A phenylalanine near the end of a helix was the landmark of this site on the phospho-sugar glycosidase domain-containing protein of Citroniella saccharovorans. Aliphatic side chains lay between that helix and a neighboring β-strand, whose edge was available for backbone pairing. All structures here were modeled, so every effect on binding was a prediction and none a measurement.

The target sequence was: MKFWKKRGIETVAFSPGDSTEEVMNEYVTLECHRGRSPLYSIIDLIEDAGVDSCYVGDSPIGEKTIYQVKEYSFNKIIPLYVDVLDEEAFELVCGIHNNCKDEAENVVRFDKKIEGINIVDRYLVSRPKGSLTIDNHRYGRFMGEVQITKKDLALDRRVTVIGRVREEDLELVDKIHGRTGFELIENN

The starting 66-residue minibinder was: RFTIHLLFRNASPETLRAAFDNAEALAAEKKATAVPDKPGEYRAPDGDVVRIDRDGNSARIVFRRN

Computed backbone of the complex, before any changes:
């Protein structure tokens, strides 16, 4: 027997004879903490725990979660919604990207940098985990490198803050490994 | 390979529309075609499956990666 809970992804109990295609250990219902995207737990179960099937339960499964799960399922892309501070800079970096093959400890580093444009030094603020940043003209030849912080980093005058991954998606940043595809979408 | 079930119970029309639009968009992107014996099920050339099960205001969208 299967149960639905009215909140996100829930632990499903509970009958040894659950009719979800037989009594199998491969059925797992996610227990989702409020305020975290269900996609985080889905990736954790599929990639780290190796389950065959997972169920994402009831409300609130919003449009953003539906899109995230769709893109991950068949394109292996992790959509991240970004609270944008610098709209002009965000237009340069939005859309689909890949992490560098060599996974860095402190940042997701885009495998391609922004070229041909002068990046001004503005929004020089602290970079808590999930900060979307671009190296500005003060970084010299490294200008145009784009990053998402995996840890809290201090202000650096050579680094312009574009925005921050929304609270619900912060832990998804930890699921971006070498060469992993991700998408940056403005959070409205 | 894995399967993900998105489960919608008594969902708003807006939520159901978003779910179906995303499932249909994915099926189109993957060039999936309807499976004759399985209403609501679409299979891509690579074996991936998108299935849409609807029962009134409730629904299940199934994403199966082969």
């Amino acid at each position: 027997m299967k149960f639905w809970k009215k909140r996100g992804i829930e632990t499903v109990a509970f009958s040894p004879g659950d009719s979800t295609e037989e009594v199998m250990n491969e059925y797992v219902t996610l227990e989702c903490h409020r305020g975290r995207s269900p996609l985080y737990s889905i990736i954790d179960l599929i990639e780290d725990a190796g389950v065959d099937s997972c169920y994402v339960g009831d409300s609130p499964i919003g449009e953003k979660t539906i899109y995230q799960v769709k893109e991950y399922s068949f394109n292996k892309i992790i959509p991240l919604y970004v609270d944008v501070l610098d709209e002009e800079a965000f237009e340069l970096v939005c859309g689909i990207h890949n992490n560098c093959k060599d996974e860095a400890e402190n940042v997701v580093r885009f495998d391609k940098k922004i070229e041909g444009i002068n990046i001004v030094d503005r929004y020089l603020v602290s970079r808590p985990k999930g900060s979307l940043t671009i190296d500005n003209h003060r970084y010299g030849r490294f200008m145009g490198e784009v990053q998402i912080t995996k840890k809290d980093l201090a202000l650096d005058r050579r680094v312009t803050v574009i925005g921050r991954v929304r609270e619900e998606d912060l832990e998804l940043v930890d699921k971006i490994h070498g060469r992993t595809g991700f998408e940056l979408i403005e959070n409205n | 390979r894995f399967t993900i079930h998105l489960l919608f119970r008594n969902a708003s029309p807006e939520t159901l529309r978003a779910a179906f639009d995303n499932a249909e968009a994915l099926a189109a992107e993957k060039k999936a075609t309807a499976v004759p014996d399985k209403p609501g099920e679409y299979r891509a050339p690579d074996g991936d499956v998108v299935r849409i099960d609807r029962d009134g205001n409730s629904a299940r969208i199934v994403f199966r990666r082969n």

The binder's first strand paired with target Asp52, Cys54 and Val56, while its helix and sheet surrounded the landmark, Phe74. Each mutant was made from, and compared with, the best design so far, called the parent. All substitutions were in the binder.

Lys30Glu with Phe63Trp was predicted to weaken binding greatly. In the binder's helix, Lys30 had rested against target Phe74, which the shorter glutamate hardly reached. On the fourth strand, Phe63 had lain against target Val69, Lys70, Ser73 and Phe74; tryptophan added Ile66 but lost Ser73. Binder Val50 also left Phe74. Either substitution could have disturbed the packing around this ring.

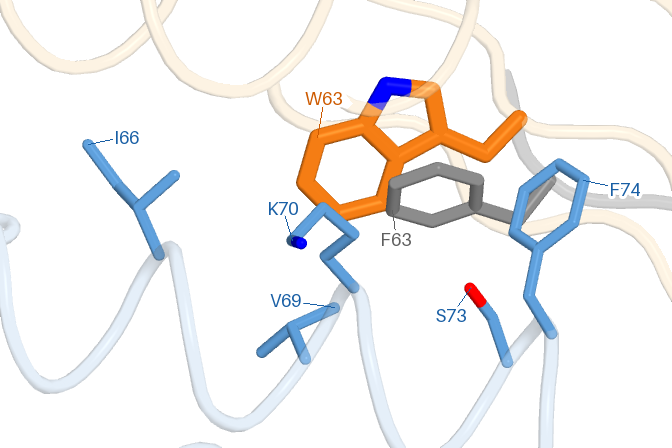
Phe63Trp beside target Ile66, Val69, Lys70, Ser73 and Phe74, with the old side chain gray, the new one orange and target residues blue. Each close-up shows one of several predicted models, with close polar atoms joined by dashes; the text goes by what most predictions agree on, which may be fewer bonds.

Predicted binding was improved by Val35Thr with Asp48His. Loop position 35 had no lasting target contact in either form. Position 48, on the third strand, touched target Phe74 before and after, and an imidazole plausibly suited that aromatic face better than a carboxylate. Binder Lys30 also gained a hydrogen bond to target Asn75. The two contributions were not separated, and both substitutions passed into the new parent.

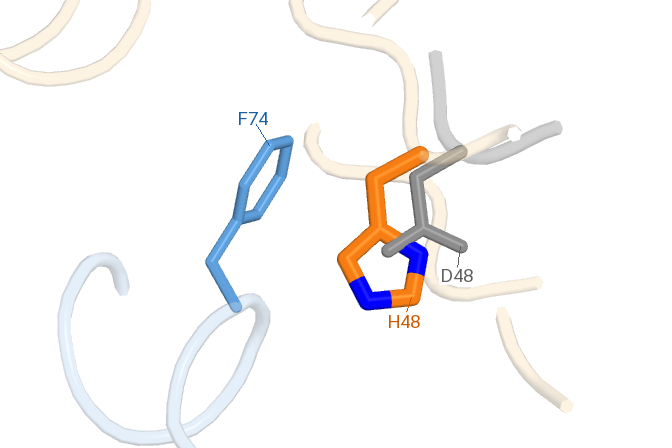
Asp48His next to target Phe74.

Leu7Asn together with Thr15Ile was predicted to stabilize the complex, and both were carried forward. On the pairing strand, asparagine gave up leucine's packing against target Tyr55 and Val56 but kept the backbone hydrogen bond to Val56. In the helix, Thr15 had only grazed target Ile61 and Ile66, whereas isoleucine settled against Gly62. Covering a glycine with a nonpolar group may have supplied the gain, although neither substitution was tested alone.

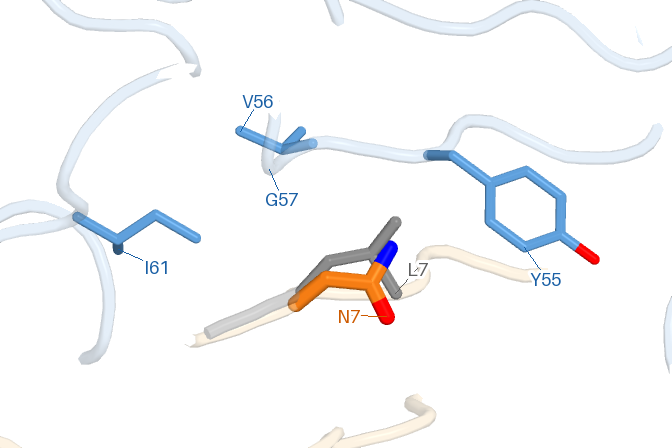
Leu7Asn with target Tyr55, Val56, Gly57 and Ile61.

With Glu14Tyr and Ile61Arg, predicted binding was sharply reduced. Helical Glu14 had lain against the like-charged target Glu63, and binder Ile61, on the fourth strand, had brushed target Ile66. The mutant could not be placed reliably on the target, so its contacts were unknown. A charged arginine near the nonpolar interface may have outweighed any relief of repulsion, but the tyrosine could also have been responsible.

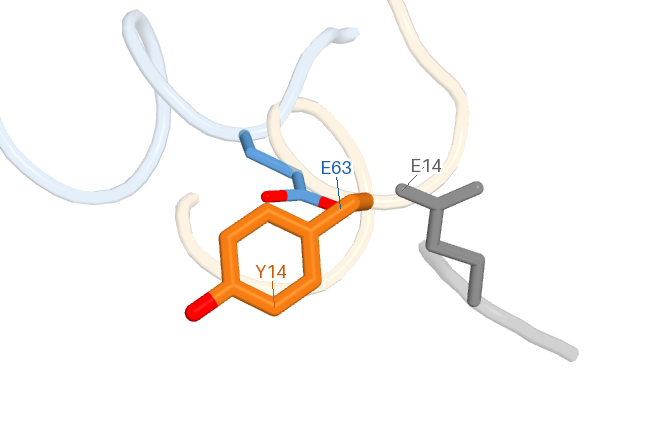
Glu14Tyr near target Glu63, with the mutant superimposed on the parent's pose.

Ile15Phe plus Ile61Trp was predicted to destabilize the complex severely. Phenylalanine exchanged the contact with target Gly62 for one with Ile66, and tryptophan pressed on Ile66 as well, where isoleucine had made only a glancing contact. Binder Ile4 lost target Ile46. Two large rings converging on one side chain may have crowded the interface.

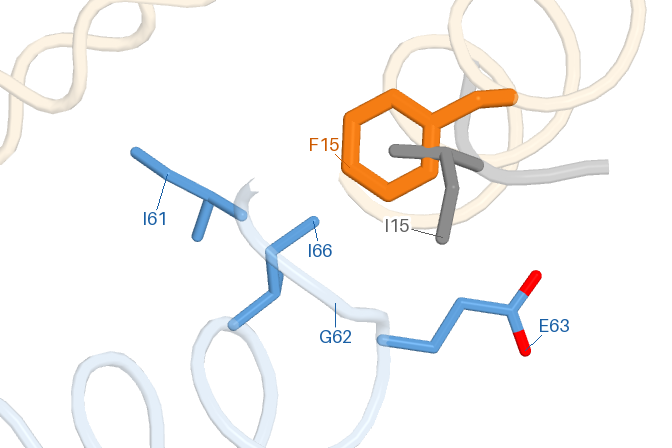
Ile15Phe among target Ile61, Gly62, Glu63 and Ile66.

Glu29Asn was predicted to weaken binding. The helical glutamate had hydrogen-bonded to target Asn75, despite lying near the negative charge of Glu71, while asparagine made no persistent contact. Removing the repulsion thus brought no net benefit, perhaps because asparagine is short and poorly suited to helices.

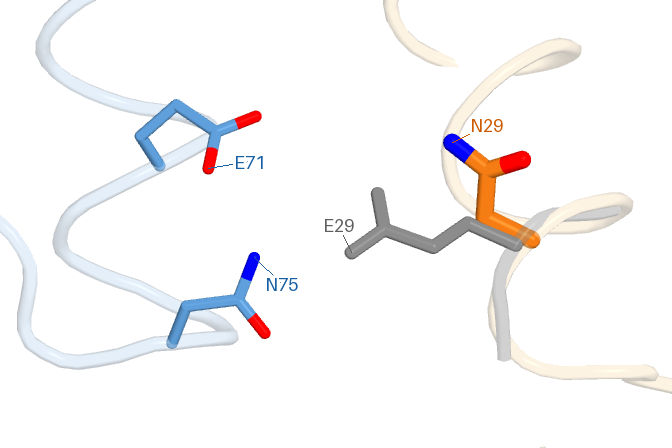
Glu29Asn opposite target Glu71 and Asn75.

For Arg9Lys combined with Phe63Trp, predicted binding was greatly reduced. At the end of the pairing strand, Arg9 had formed a salt bridge with target Asp58; lysine kept the charge but scarcely reached the carboxylate. Tryptophan again lost target Ser73, and binder Ile4 lost Ile42. The cost of the broken salt bridge could not be separated from that of the larger ring.

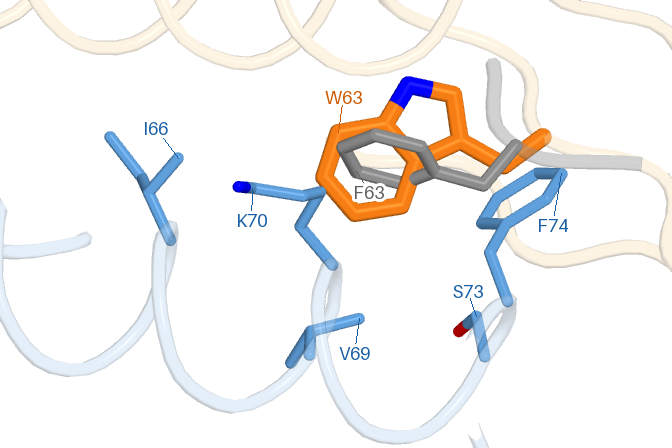
Phe63Trp with target Ile66, Val69, Lys70, Ser73 and Phe74.

Phe63His alone was predicted to destabilize the complex strongly. Histidine still touched target Lys70, Ser73 and Phe74, but no longer Val69, and binder Ile4 lost Ile46. A smaller, more polar ring was probably a poor substitute for phenylalanine against this nonpolar stretch of the target helix.

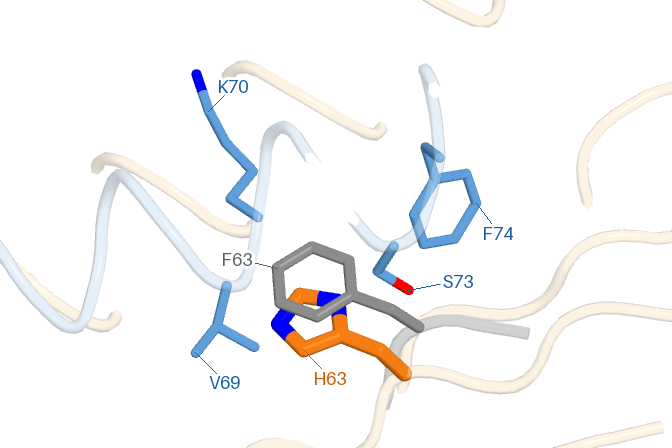
Phe63His facing target Val69, Lys70, Ser73 and Phe74.

Leu26Gln was predicted to weaken binding drastically. From the binder's helix, leucine had packed against target Lys70 and Phe74, and with glutamine no dependable binding arrangement emerged. The likely explanation was that an amide, which needs hydrogen-bonding partners, had entered a space lined by an aromatic ring and the hydrocarbon stem of a lysine.

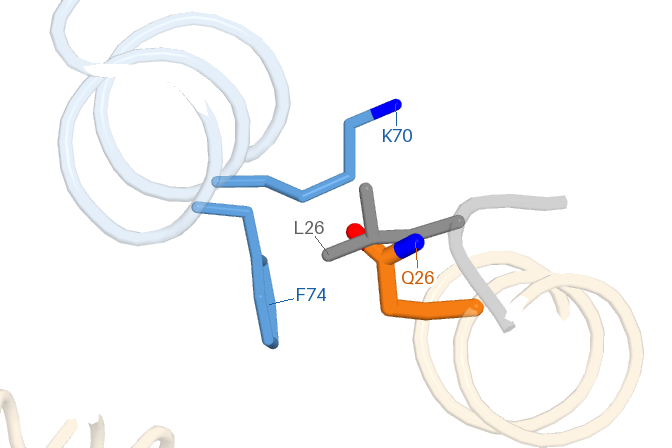
Leu26Gln beside target Lys70 and Phe74.

Predicted binding was much reduced when Phe2Val accompanied Leu6Phe, both on the pairing strand. Phe2 had spanned target Ile46, Tyr72, Ser73 and Lys76, of which valine retained only Ile46. Leu6 had fitted among target Val56, Ile61, Ile66 and Val69; phenylalanine lost Ile66, and binder Phe63 lost Val69. The pair may have left one space underfilled and the other overfilled.

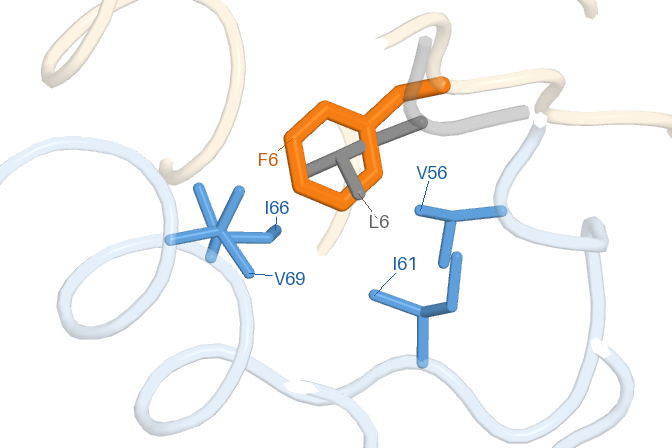
Leu6Phe among target Val56, Ile61, Ile66 and Val69.

Leu6Phe with Asn7Lys was predicted to destabilize the complex markedly. Lys7 kept the backbone bond to target Val56, added another to Asp58 and leaned on Tyr55. Phe6, however, lost target Ile61, and binder Phe63 again parted from Val69. That recurring loss suggested that a ring at position 6 displaced its neighbor, although Leu6Phe was never examined alone.

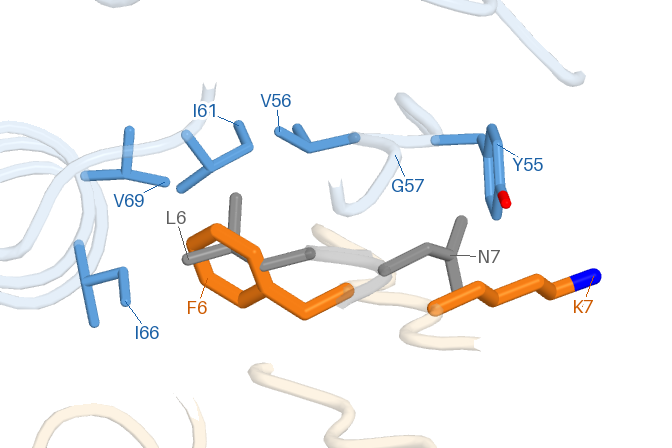
Leu6Phe and Asn7Lys with target Tyr55, Val56, Gly57, Ile61, Ile66 and Val69.

Lys30Phe was predicted to strengthen binding, and this mutant became the parent. Lysine had touched target Phe74 and hydrogen-bonded to Asn75; phenylalanine packed against both. An aromatic partner for Phe74 was apparently worth more than a hydrogen bond at the rim. Binder Phe2 also moved from target Tyr72 and Ser73 toward Leu45, Val51 and Asp52, but similar shifts had occurred in poorer mutants and so explained little.

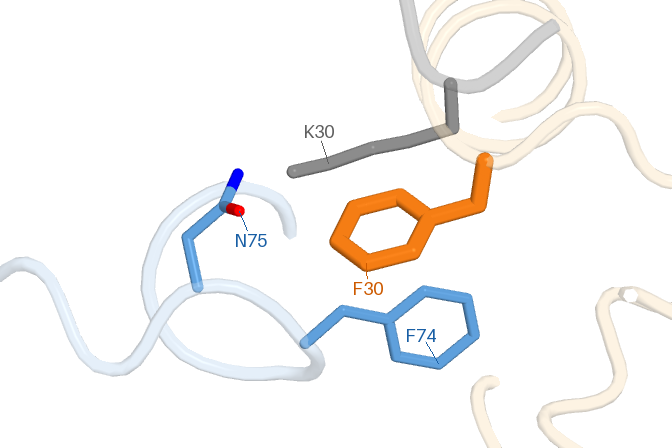
Lys30Phe against target Phe74 and Asn75.

Phe63Trp, this time by itself, was predicted to weaken binding greatly. In this parent, Phe63 touched target Val69, Lys70 and Ser73. Tryptophan traded Ser73 for Phe74, while binder Ile4 lost Ser73 and Leu6 lost Val69. The indole seemed too large to fit without unsettling the pairing strand, and it could have accounted for much of the loss in both earlier mutants that carried it.

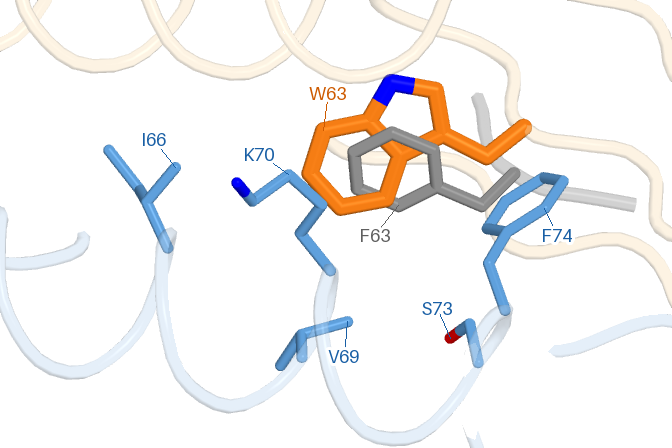
Phe63Trp surrounded by target Ile66, Val69, Lys70, Ser73 and Phe74.

Asn22His with Phe63Tyr left predicted binding severely reduced. Helical Asn22 had rested on target Ile66 and Lys70, adjoining the surface covered by Phe63. The mutant's position on the target was too uncertain to assign contacts. A buried tyrosine hydroxyl would have been consistent with the sensitivity of position 63, but the bulkier histidine could not be excluded as a cause.

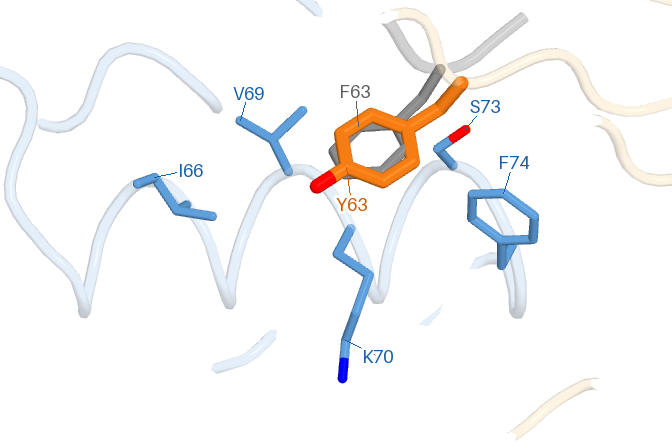
Phe63Tyr with target Ile66, Val69, Lys70, Ser73 and Phe74.

After Glu29Lys, predicted binding was essentially unchanged, and the parent was retained. Lysine removed the repulsion with target Glu71 and the hydrogen bond to Asn75, making only fleeting contact with either, while binder Asn22 gained a hydrogen bond to target Lys70. These effects may have canceled. Since lysine was tolerated and asparagine was not, length or helix preference perhaps mattered more here than charge, though the two were tested in different parents.

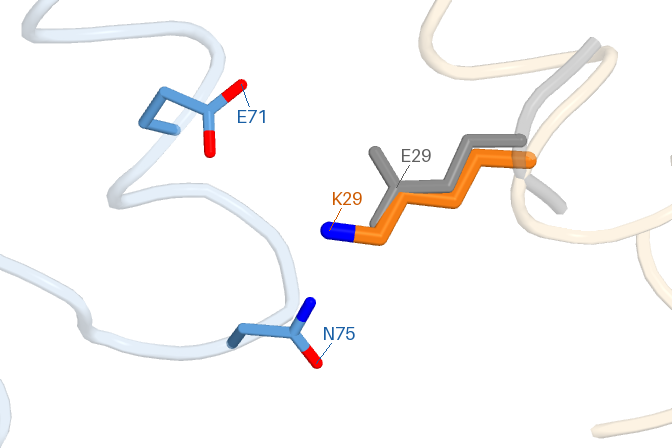
Glu29Lys near target Glu71 and Asn75.

The best design was therefore the Lys30Phe mutant, which also carried Leu7Asn, Thr15Ile, Val35Thr and Asp48His. It had a confidently modeled interface and was predicted to bind far better than the starting design.

Its sequence was: RFTIHLNFRNASPEILRAAFDNAEALAAEFKATATPDKPGEYRAPDGHVVRIDRDGNSARIVFRRN

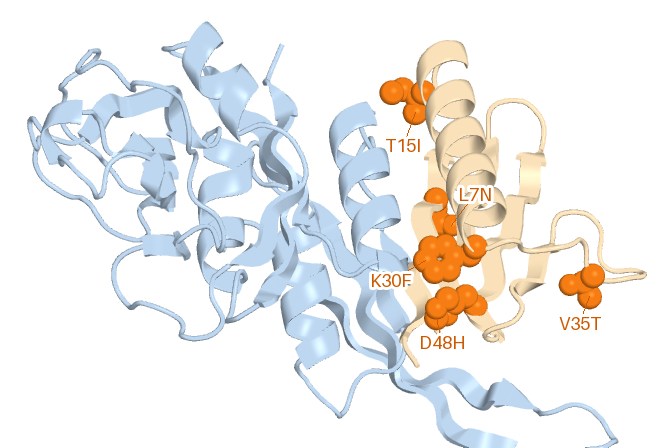
The final complex, with the target pale blue, the binder pale orange and side chains that differ from the start as orange spheres.

Overall, the predictions favored a binder that paired its backbone with target Asp52, Cys54 and Val56 through positions 3, 5 and 7, and filled the space between target strand and helix with Phe2, Ile4, Leu6 and Phe8. Position 63 called for phenylalanine against target Val69, Lys70 and Ser73. Around target Phe74, the preferred side chains were nonpolar leucine at 26 and aromatic phenylalanine at 30, with histidine at 48 supported only as part of a pair. The best design also kept isoleucine at 15 over target Gly62, arginine at 9 beside Asp58, and a long, helix-compatible residue at 29.

The clearest things to avoid were tryptophan or histidine at 63 and glutamine at 26, followed by asparagine at 29. Larger rings at 6, 15 and 61, a charge at 61 and a small residue at 2 were also suspect, though seen only in combinations. The models favored a close fit in the core of the interface, with room for an added aromatic ring at the rim beside Phe74.